Q: The starting design is a 94-residue minibinder against a phosphoesterase from Bacillota.

Binder: MIEKLAKKAEEIFKKYGVLGALIIDDDEDDNALPNLVTLIFNSLDLSDEDDEKAQEELVKYREEIYKKYGINADIYQIDDITEEEFEKELEELR

Target: MKIGIVSDTHMPARAKALPQALISGLKGVDFILHAGDWVSPDVAAMLERIAPLDGVAGNNDGEDIRRKFGRKKILSFGRYRIGLVHGDGSRKSTEQRALEAFQHEKVDVVIFGHSHVPYKRSHNGILLYNPGSATDKRRQEQYSYGIMELADEVRVQTFYYDSKL

Structure prediction before any mutation:
Amino acid sequence: MKIGIVSDTHMPARAKALPQALISGLKGVDFILHAGDWVSPDVAAMLERIAPLDGVAGNNDGEDIRRKFGRKKILSFGRYRIGLVHGDGSRKSTEQRALEAFQHEKVDVVIFGHSHVPYKRSHNGILLYNPGSATDKRRQEQYSYGIMELADEVRVQTFYYDSKL
Amino acid sequence: MIEKLAKKAEEIFKKYGVLGALIIDDDEDDNALPNLVTLIFNSLDLSDEDDEKAQEELVKYREEIYKKYGINADIYQIDDITEEEFEKELEELR
Repeated sequence: MKIGIVSDTHMPARAKALPQALISGLKGVDFILHAGDWVSPDVAAMLERIAPLDGVAGNNDGEDIRRKFGRKKILSFGRYRIGLVHGDGSRKSTEQRALEAFQHEKVDVVIFGHSHVPYKRSHNGILLYNPGSATDKRRQEQYSYGIMELADEVRVQTFYYDSKL
Repeated sequence: MIEKLAKKAEEIFKKYGVLGALIIDDDEDDNALPNLVTLIFNSLDLSDEDDEKAQEELVKYREEIYKKYGINADIYQIDDITEEEFEKELEELR
């Protein structure tokens, strides 16, 4: 099973349309996860043309997105449990906040966003992953998204591109 | 018009005791909006409750800016640097 992982699209301000590299990279995935800061509800419709999706709201999202997706969830794909949260908050690092959001839950993967910084590390058997931003790289050299494969094990790869045209 | 938007942004930042500004962020990519109005602020030292309240008010303000002027503004929350480092970054953007 292939899952596309996208975050922090900040649309339409940061991009009027999905980048071509993102559309091409997501072709053929079975599902899409969005880790928050969509901004326009139209982003969900754009991504749904590629595959079924779910996600969470980020700190920049309005009430419609918050109501539709919520702020935190756990998704089950076969035997795998995937925690999904934006990771916004205060005082701690984004990755610490994301990990702590599921500290009393059994999850195999925690997916988060917010920092716009790609991140992939294992913490006590939990894969903690941020795809970066598809449209707002900030201090990063490139835009990014993820592809996660669920088979006998979990594998995730970050893909990078220079143009959001 | 930008001066009025910046003045109201400053009132919101002051209300929550955050260091922030309204800036014009020149995104280098053609797919972004030109002369992007951006509400940038540092939230490192906020409580979770104040951070959430500040974000909710800024989101409402972005919606108000769109409704009144047709401008799709962005919100840039920085929560991983000190206020001193944030002030340096603001000077570089201005």

How does it sit?

A: All structures and binding effects here are computed predictions, not laboratory measurements. Binder D25 and D74 form salt bridges with target R14, while the loop around binder N31 lies along target A13 to A17 and K164. The binder's second helix meets target N59, N60 and R66, and its third strand runs past target H10 and R138.

Q: What does D30W do in the first round?

A: It is predicted to be neutral, so the start remains the running best. The loop aspartate only grazes target L165, whereas tryptophan rests against target A15, K16 and L165. Neighbouring binder residues lose contacts, including two hydrogen bonds, which may cancel the gain.

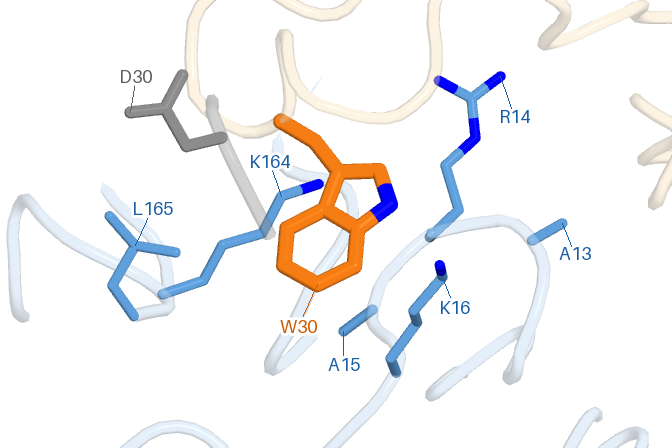
D30W, old side chain gray and new orange, with target A15, K16 and L165 in blue. Throughout, dashed lines are the polar contacts of just the one model drawn; the text follows the consensus of the predictions, so the two can differ.

Q: And A32Y/S43H/I75L?

A: The trio ties with the start in silico and is dropped. Loop residue 32 loses its packing against target R14, and loop residue 43 stays marginal. On the third strand, leucine keeps isoleucine's packing and backbone hydrogen bond with target N60.

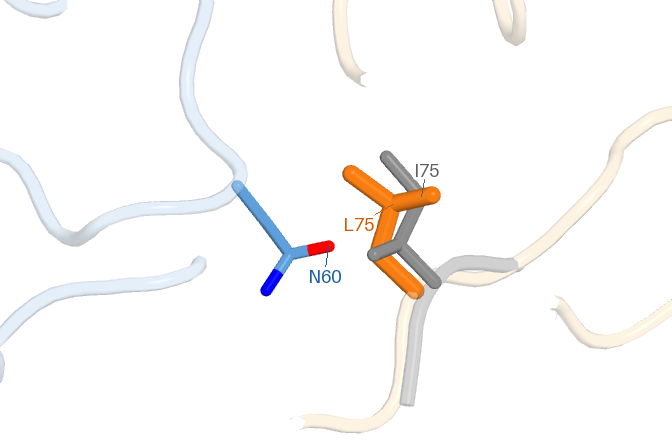
I75L beside target N60.

Q: What about D25N/D74P?

A: This pair is predicted to be strongly deleterious and is discarded. No reliable pose emerges, so the new contacts are unknown. Both strand aspartates that paired with target R14 are gone, and proline can distort a strand, but the two edits' effects cannot be separated.

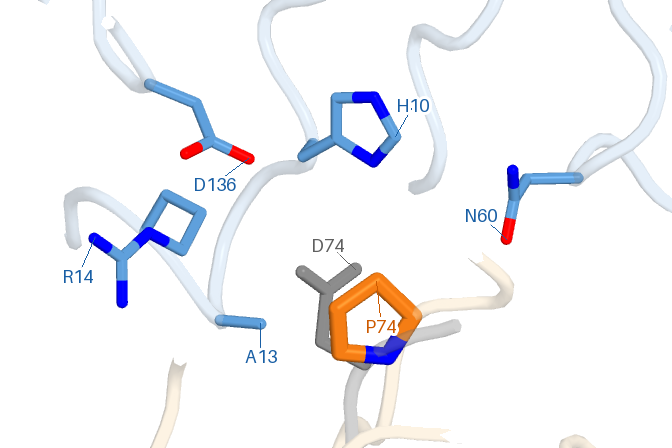
D74P near target H10, A13, R14 and D136.

Q: How does N72V fare?

A: It outperforms the start in silico and becomes the running best. The loop asparagine lies against target P12 alone, while valine covers both P12 and A13. A small nonpolar side chain probably suits this hydrophobic patch better than an amide, which is costly to pull out of water.

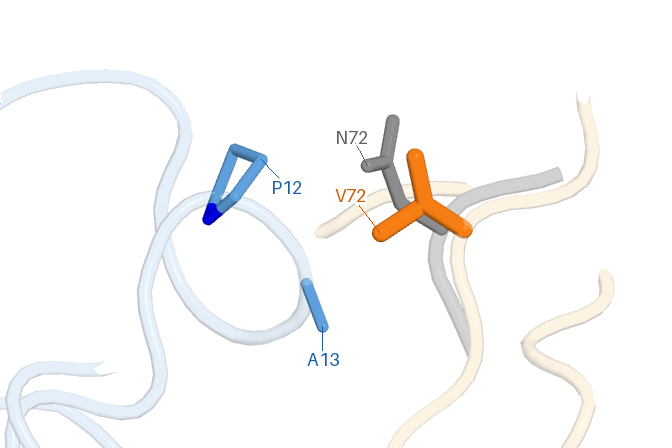
N72V beside target P12 and A13.

Q: What happens with D29L/N31M/E89W?

A: It underperforms in silico and is not kept. Binder D29 and N31 hydrogen-bond to the target backbone, both at K164 and N31 also at K16 and A17. Their nonpolar replacements cannot make side-chain bonds like these and hardly reach the target. On the third helix, tryptophan also forfeits a salt bridge with target R139.

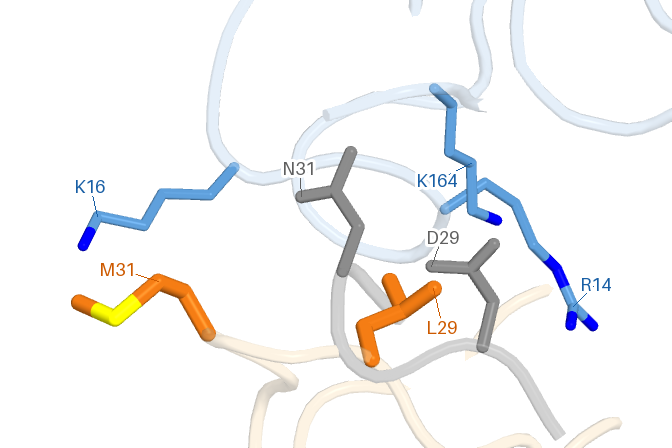
N31M and D29L near target R14, K16 and K164, with the old binder laid onto the new pose.

Q: And Q55N/Y76E?

A: The pair is predicted to be beneficial, and both edits carry forward. On the third strand, glutamate keeps tyrosine's packing against target R138 and adds a salt bridge. On the second helix, the shorter asparagine loses a hydrogen bond to target D88 and most contact with target N59. The charge pair is the likelier cause, though this round does not isolate it.

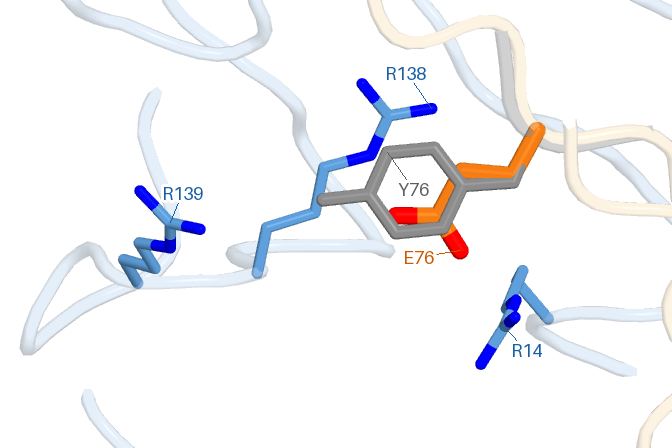
Y76E with target R14, R138 and R139.

Q: What does Q77L do?

A: It is predicted to be deleterious, so glutamine stays. Both side chains reach from the third strand to target H114, but only glutamine hydrogen-bonds to target N59. Placing leucine's nonpolar bulk by this polar site may be the cost.

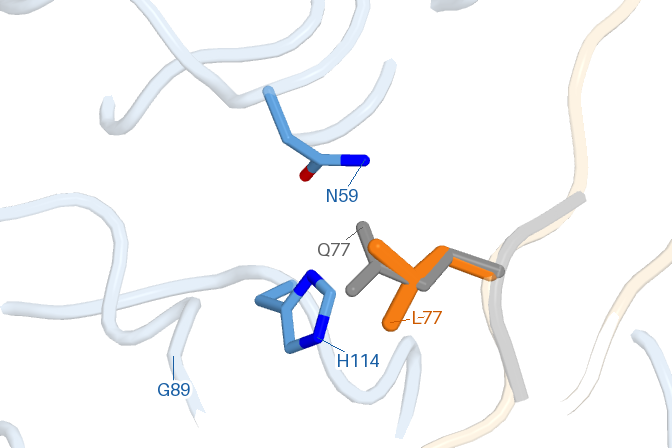
Q77L among target N59, G89 and H114.

Q: How about D51N/E56R?

A: These second-helix edits outperform the running best in silico and join it. Asparagine removes a negative charge near target D88. Where glutamate only brushed target R66, arginine lies against it despite their like charges, and hydrogen-bonds to the backbone of target N59 and D61. Binder E52 also gains a salt bridge with target R66. Reduced repulsion and the new bonds could both contribute.

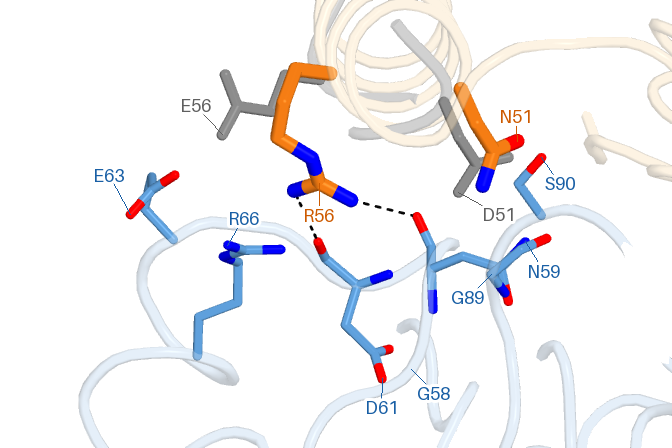
E56R and D51N with target N59, D61, R66 and G89.

Q: What comes of S47A/E76Y?

A: The predicted effect is neutral, and the running best stands. Loop residue 47 only skims target S90 and R91 either way. Tyrosine still touches target R138 but loses the salt bridge. New packing by binder A32 and L33 may compensate, or the bridge may matter only modestly.

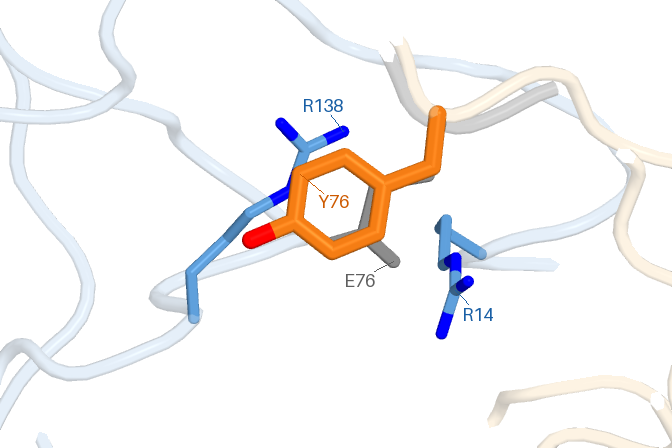
E76Y beside target R14 and R138.

Q: And L33P/D79P?

A: In silico the two loop prolines underperform, and neither is kept. Residue 33 shifts its packing from target A13 and K16 to P12 and A13. Residue 79 loses a salt bridge with target R97 and a hydrogen bond to target H114, plausibly the greater cost.

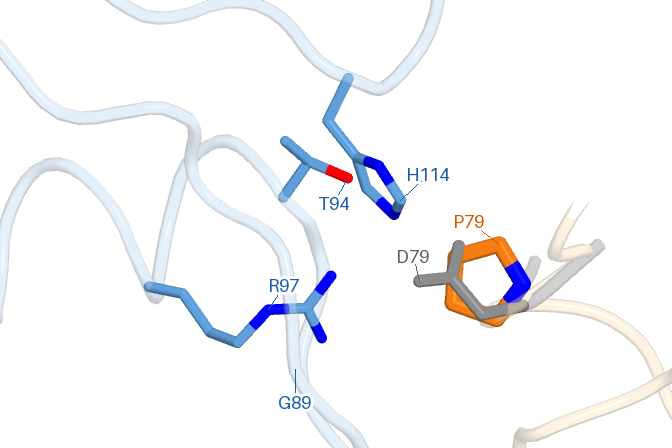
D79P with target G89, T94, R97 and H114.

Q: What about L46Y/E76Y?

A: This combination is predicted to be deleterious and is set aside. Loop residue 46 keeps its backbone hydrogen bond to target S90, while residue 76 again loses its bridge to target R138. That loss was tolerated alongside S47A, so the contacts do not fully explain the decline.

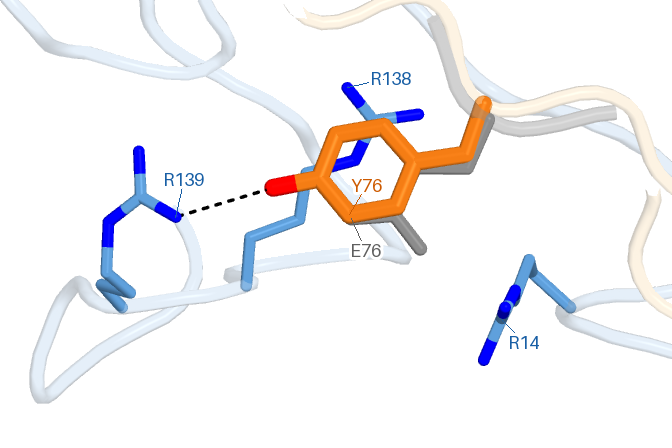
E76Y near target R14, R138 and R139.

Q: And R56Y/E76Y?

A: It underperforms in silico, leaving binder R56 and E76 in place. Tyrosine at 56 just grazes target E63, giving up arginine's hydrogen bonds to the backbone of target N59 and D61. With the bridge to target R138 also gone, the polar losses may add up.

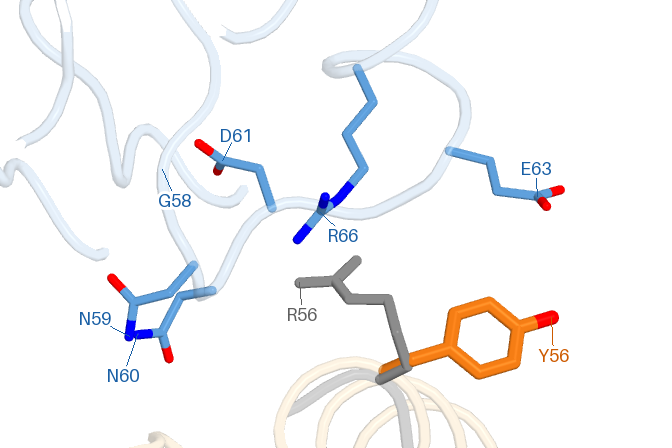
R56Y among target N59, D61, E63 and R66.

Q: How does D30F/A32Q/N55H do?

A: The set is predicted to be deleterious and is dropped. Histidine gains a hydrogen bond and packing with target N59. In the loop, however, phenylalanine lies against target R14 and K164, glutamine finds no steady partner, and binder residues 30 and 31 lose their hydrogen bonds with target K16. The loosened loop probably outweighs the helix's gain.

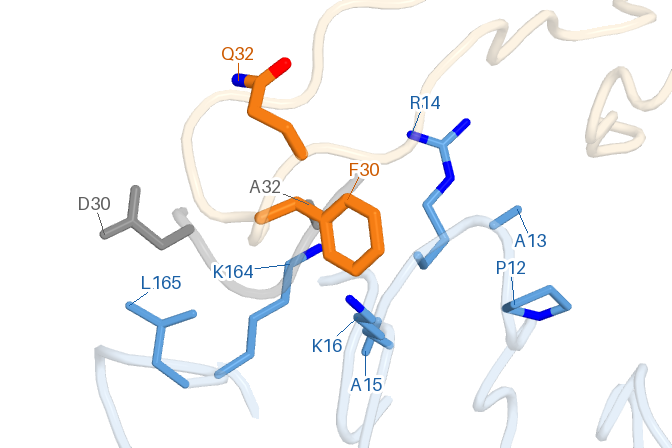
D30F and A32Q with target R14, K16, K164 and L165.

Q: What does D29E/Q77V/E92A give?

A: It outperforms in silico, making a new running best. The longer glutamate keeps the loop's contacts with target K164 and adds packing and a hydrogen bond with target Y143. Residue 92, on the third helix, has no steady contact either way. Valine loses the hydrogen bond to target N59, as leucine did, so either its smaller size is better tolerated or the other edits compensate.

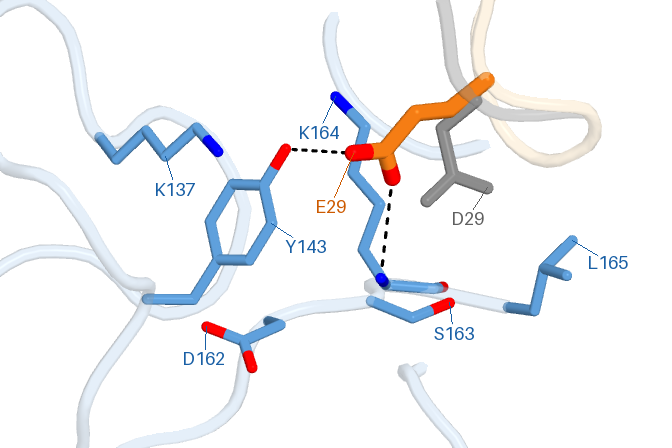
D29E near target Y143, K164 and L165.

Q: And V59T?

A: It underperforms by a wide margin in silico, so valine stays. Both side chains sit against target N60 from the second helix, but threonine swaps a methyl for a hydroxyl, which may be costly to bury. Farther away, binder E29 loses its hydrogen bond to target K164 and binder V72 leaves target P12, suggesting a shift in the fit.

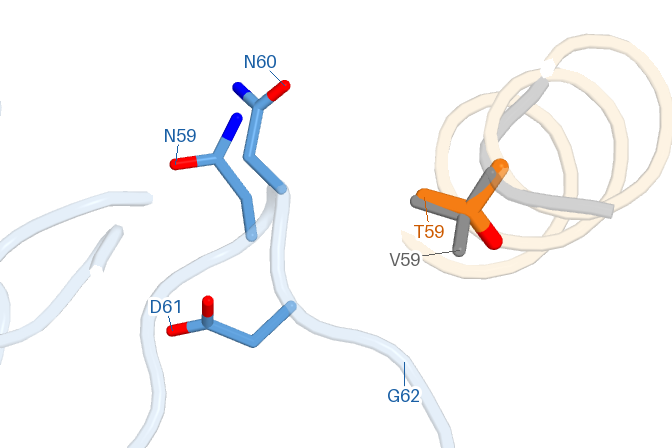
V59T beside target N59, N60, D61 and G62.

Q: What about L33F/L46R/D74E?

A: Together they are predicted to be deleterious, and none is retained. All three positions keep their contacts, and phenylalanine adds target P12. Yet binder D27 and E29 lose their hold on target K164, perhaps because the larger side chains displace their loop.

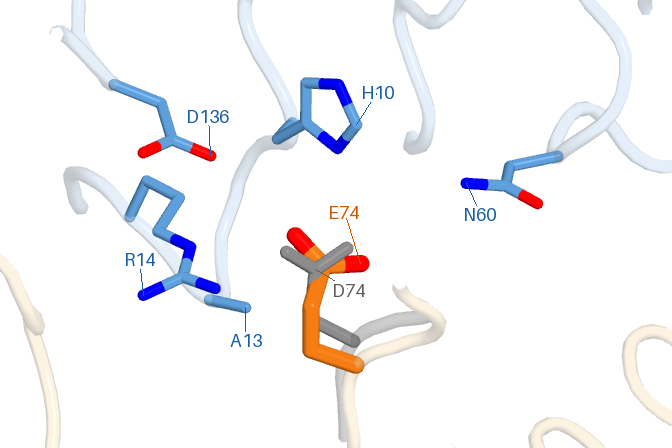
D74E with target H10, A13, R14 and D136.

Q: How does L33V fare?

A: It matches the running best in silico and is not adopted. Valine keeps the packing against target A13 and adds a backbone hydrogen bond there, but loses leucine's contact with target K16, apparently an even trade.

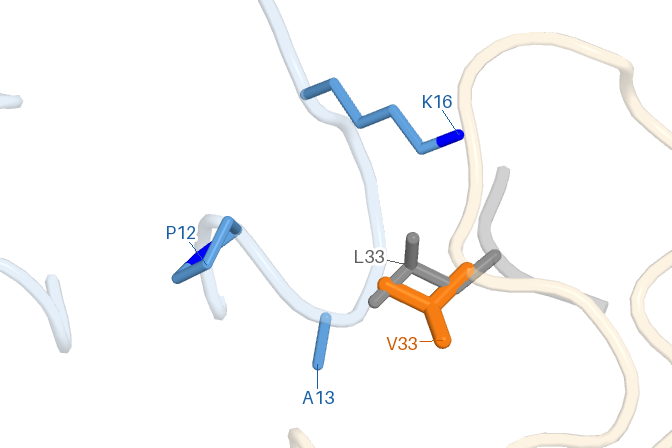
L33V beside target P12, A13 and K16.

Q: And D48E/E52S?

A: This second-helix pair is predicted to be neutral, so the running best holds. Glutamate at 48 still hydrogen-bonds to the backbone of target S90. Serine at 52 gives up salt bridges with target R66 and R71, but also removes a like charge near target D88, which may offset the loss.

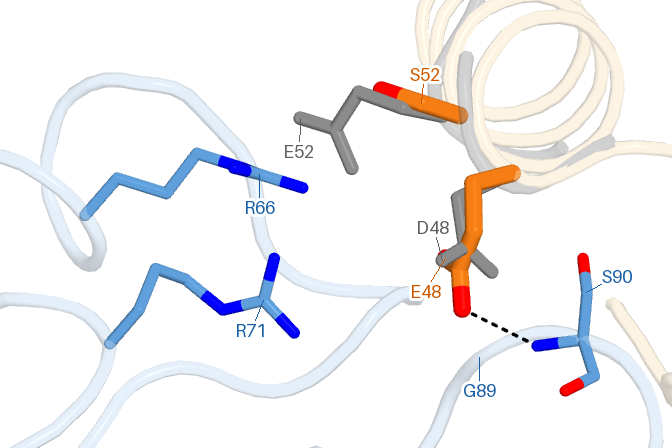
D48E and E52S with target R66, R71, G89 and S90.

Q: Which design is best overall?

A: The one carrying D29E/D51N/Q55N/E56R/N72V/Y76E/Q77V/E92A. It far outperforms the start in silico, and its interface is confidently predicted.

Final sequence: MIEKLAKKAEEIFKKYGVLGALIIDDDEEDNALPNLVTLIFNSLDLSDEDNEKANRELVKYREEIYKKYGIVADIEVIDDITEEEFEKELEALR

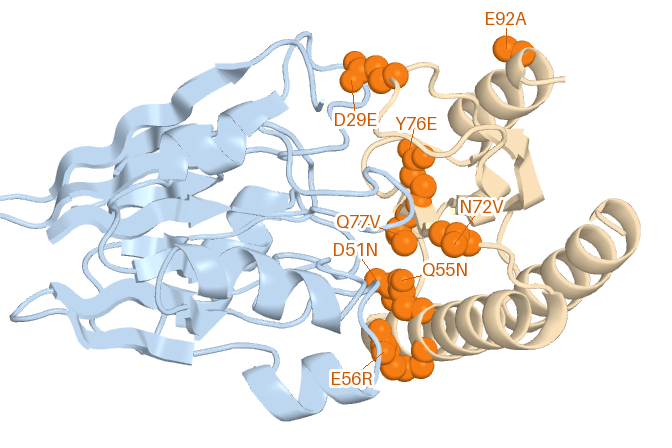
The final complex, target pale blue and binder pale orange, with side chains that differ from the start as orange spheres.

Q: What does this target want from a binder?

A: The predictions favor acidic side chains facing its basic ones: binder D25 and D74 at target R14, binder D27 at target K164, binder E76 at target R138, and binder D79 at target R97. They also favor hydrogen bonding from binder E29 to target Y143, and from binder N31 and R56 to the target backbone. Support for these comes from contacts and combined edits, so individual contributions remain uncertain.

Single edits give firmer support for small nonpolar side chains: binder V59 against target N60, and binder V72 against target P12 and A13. The predictions argue against a hydroxyl at binder position 59, leucine at 77, and combinations that put proline at 74 or 79 or loosen the loop around 31. Extra hydrophobic bulk in that loop brings no predicted gain.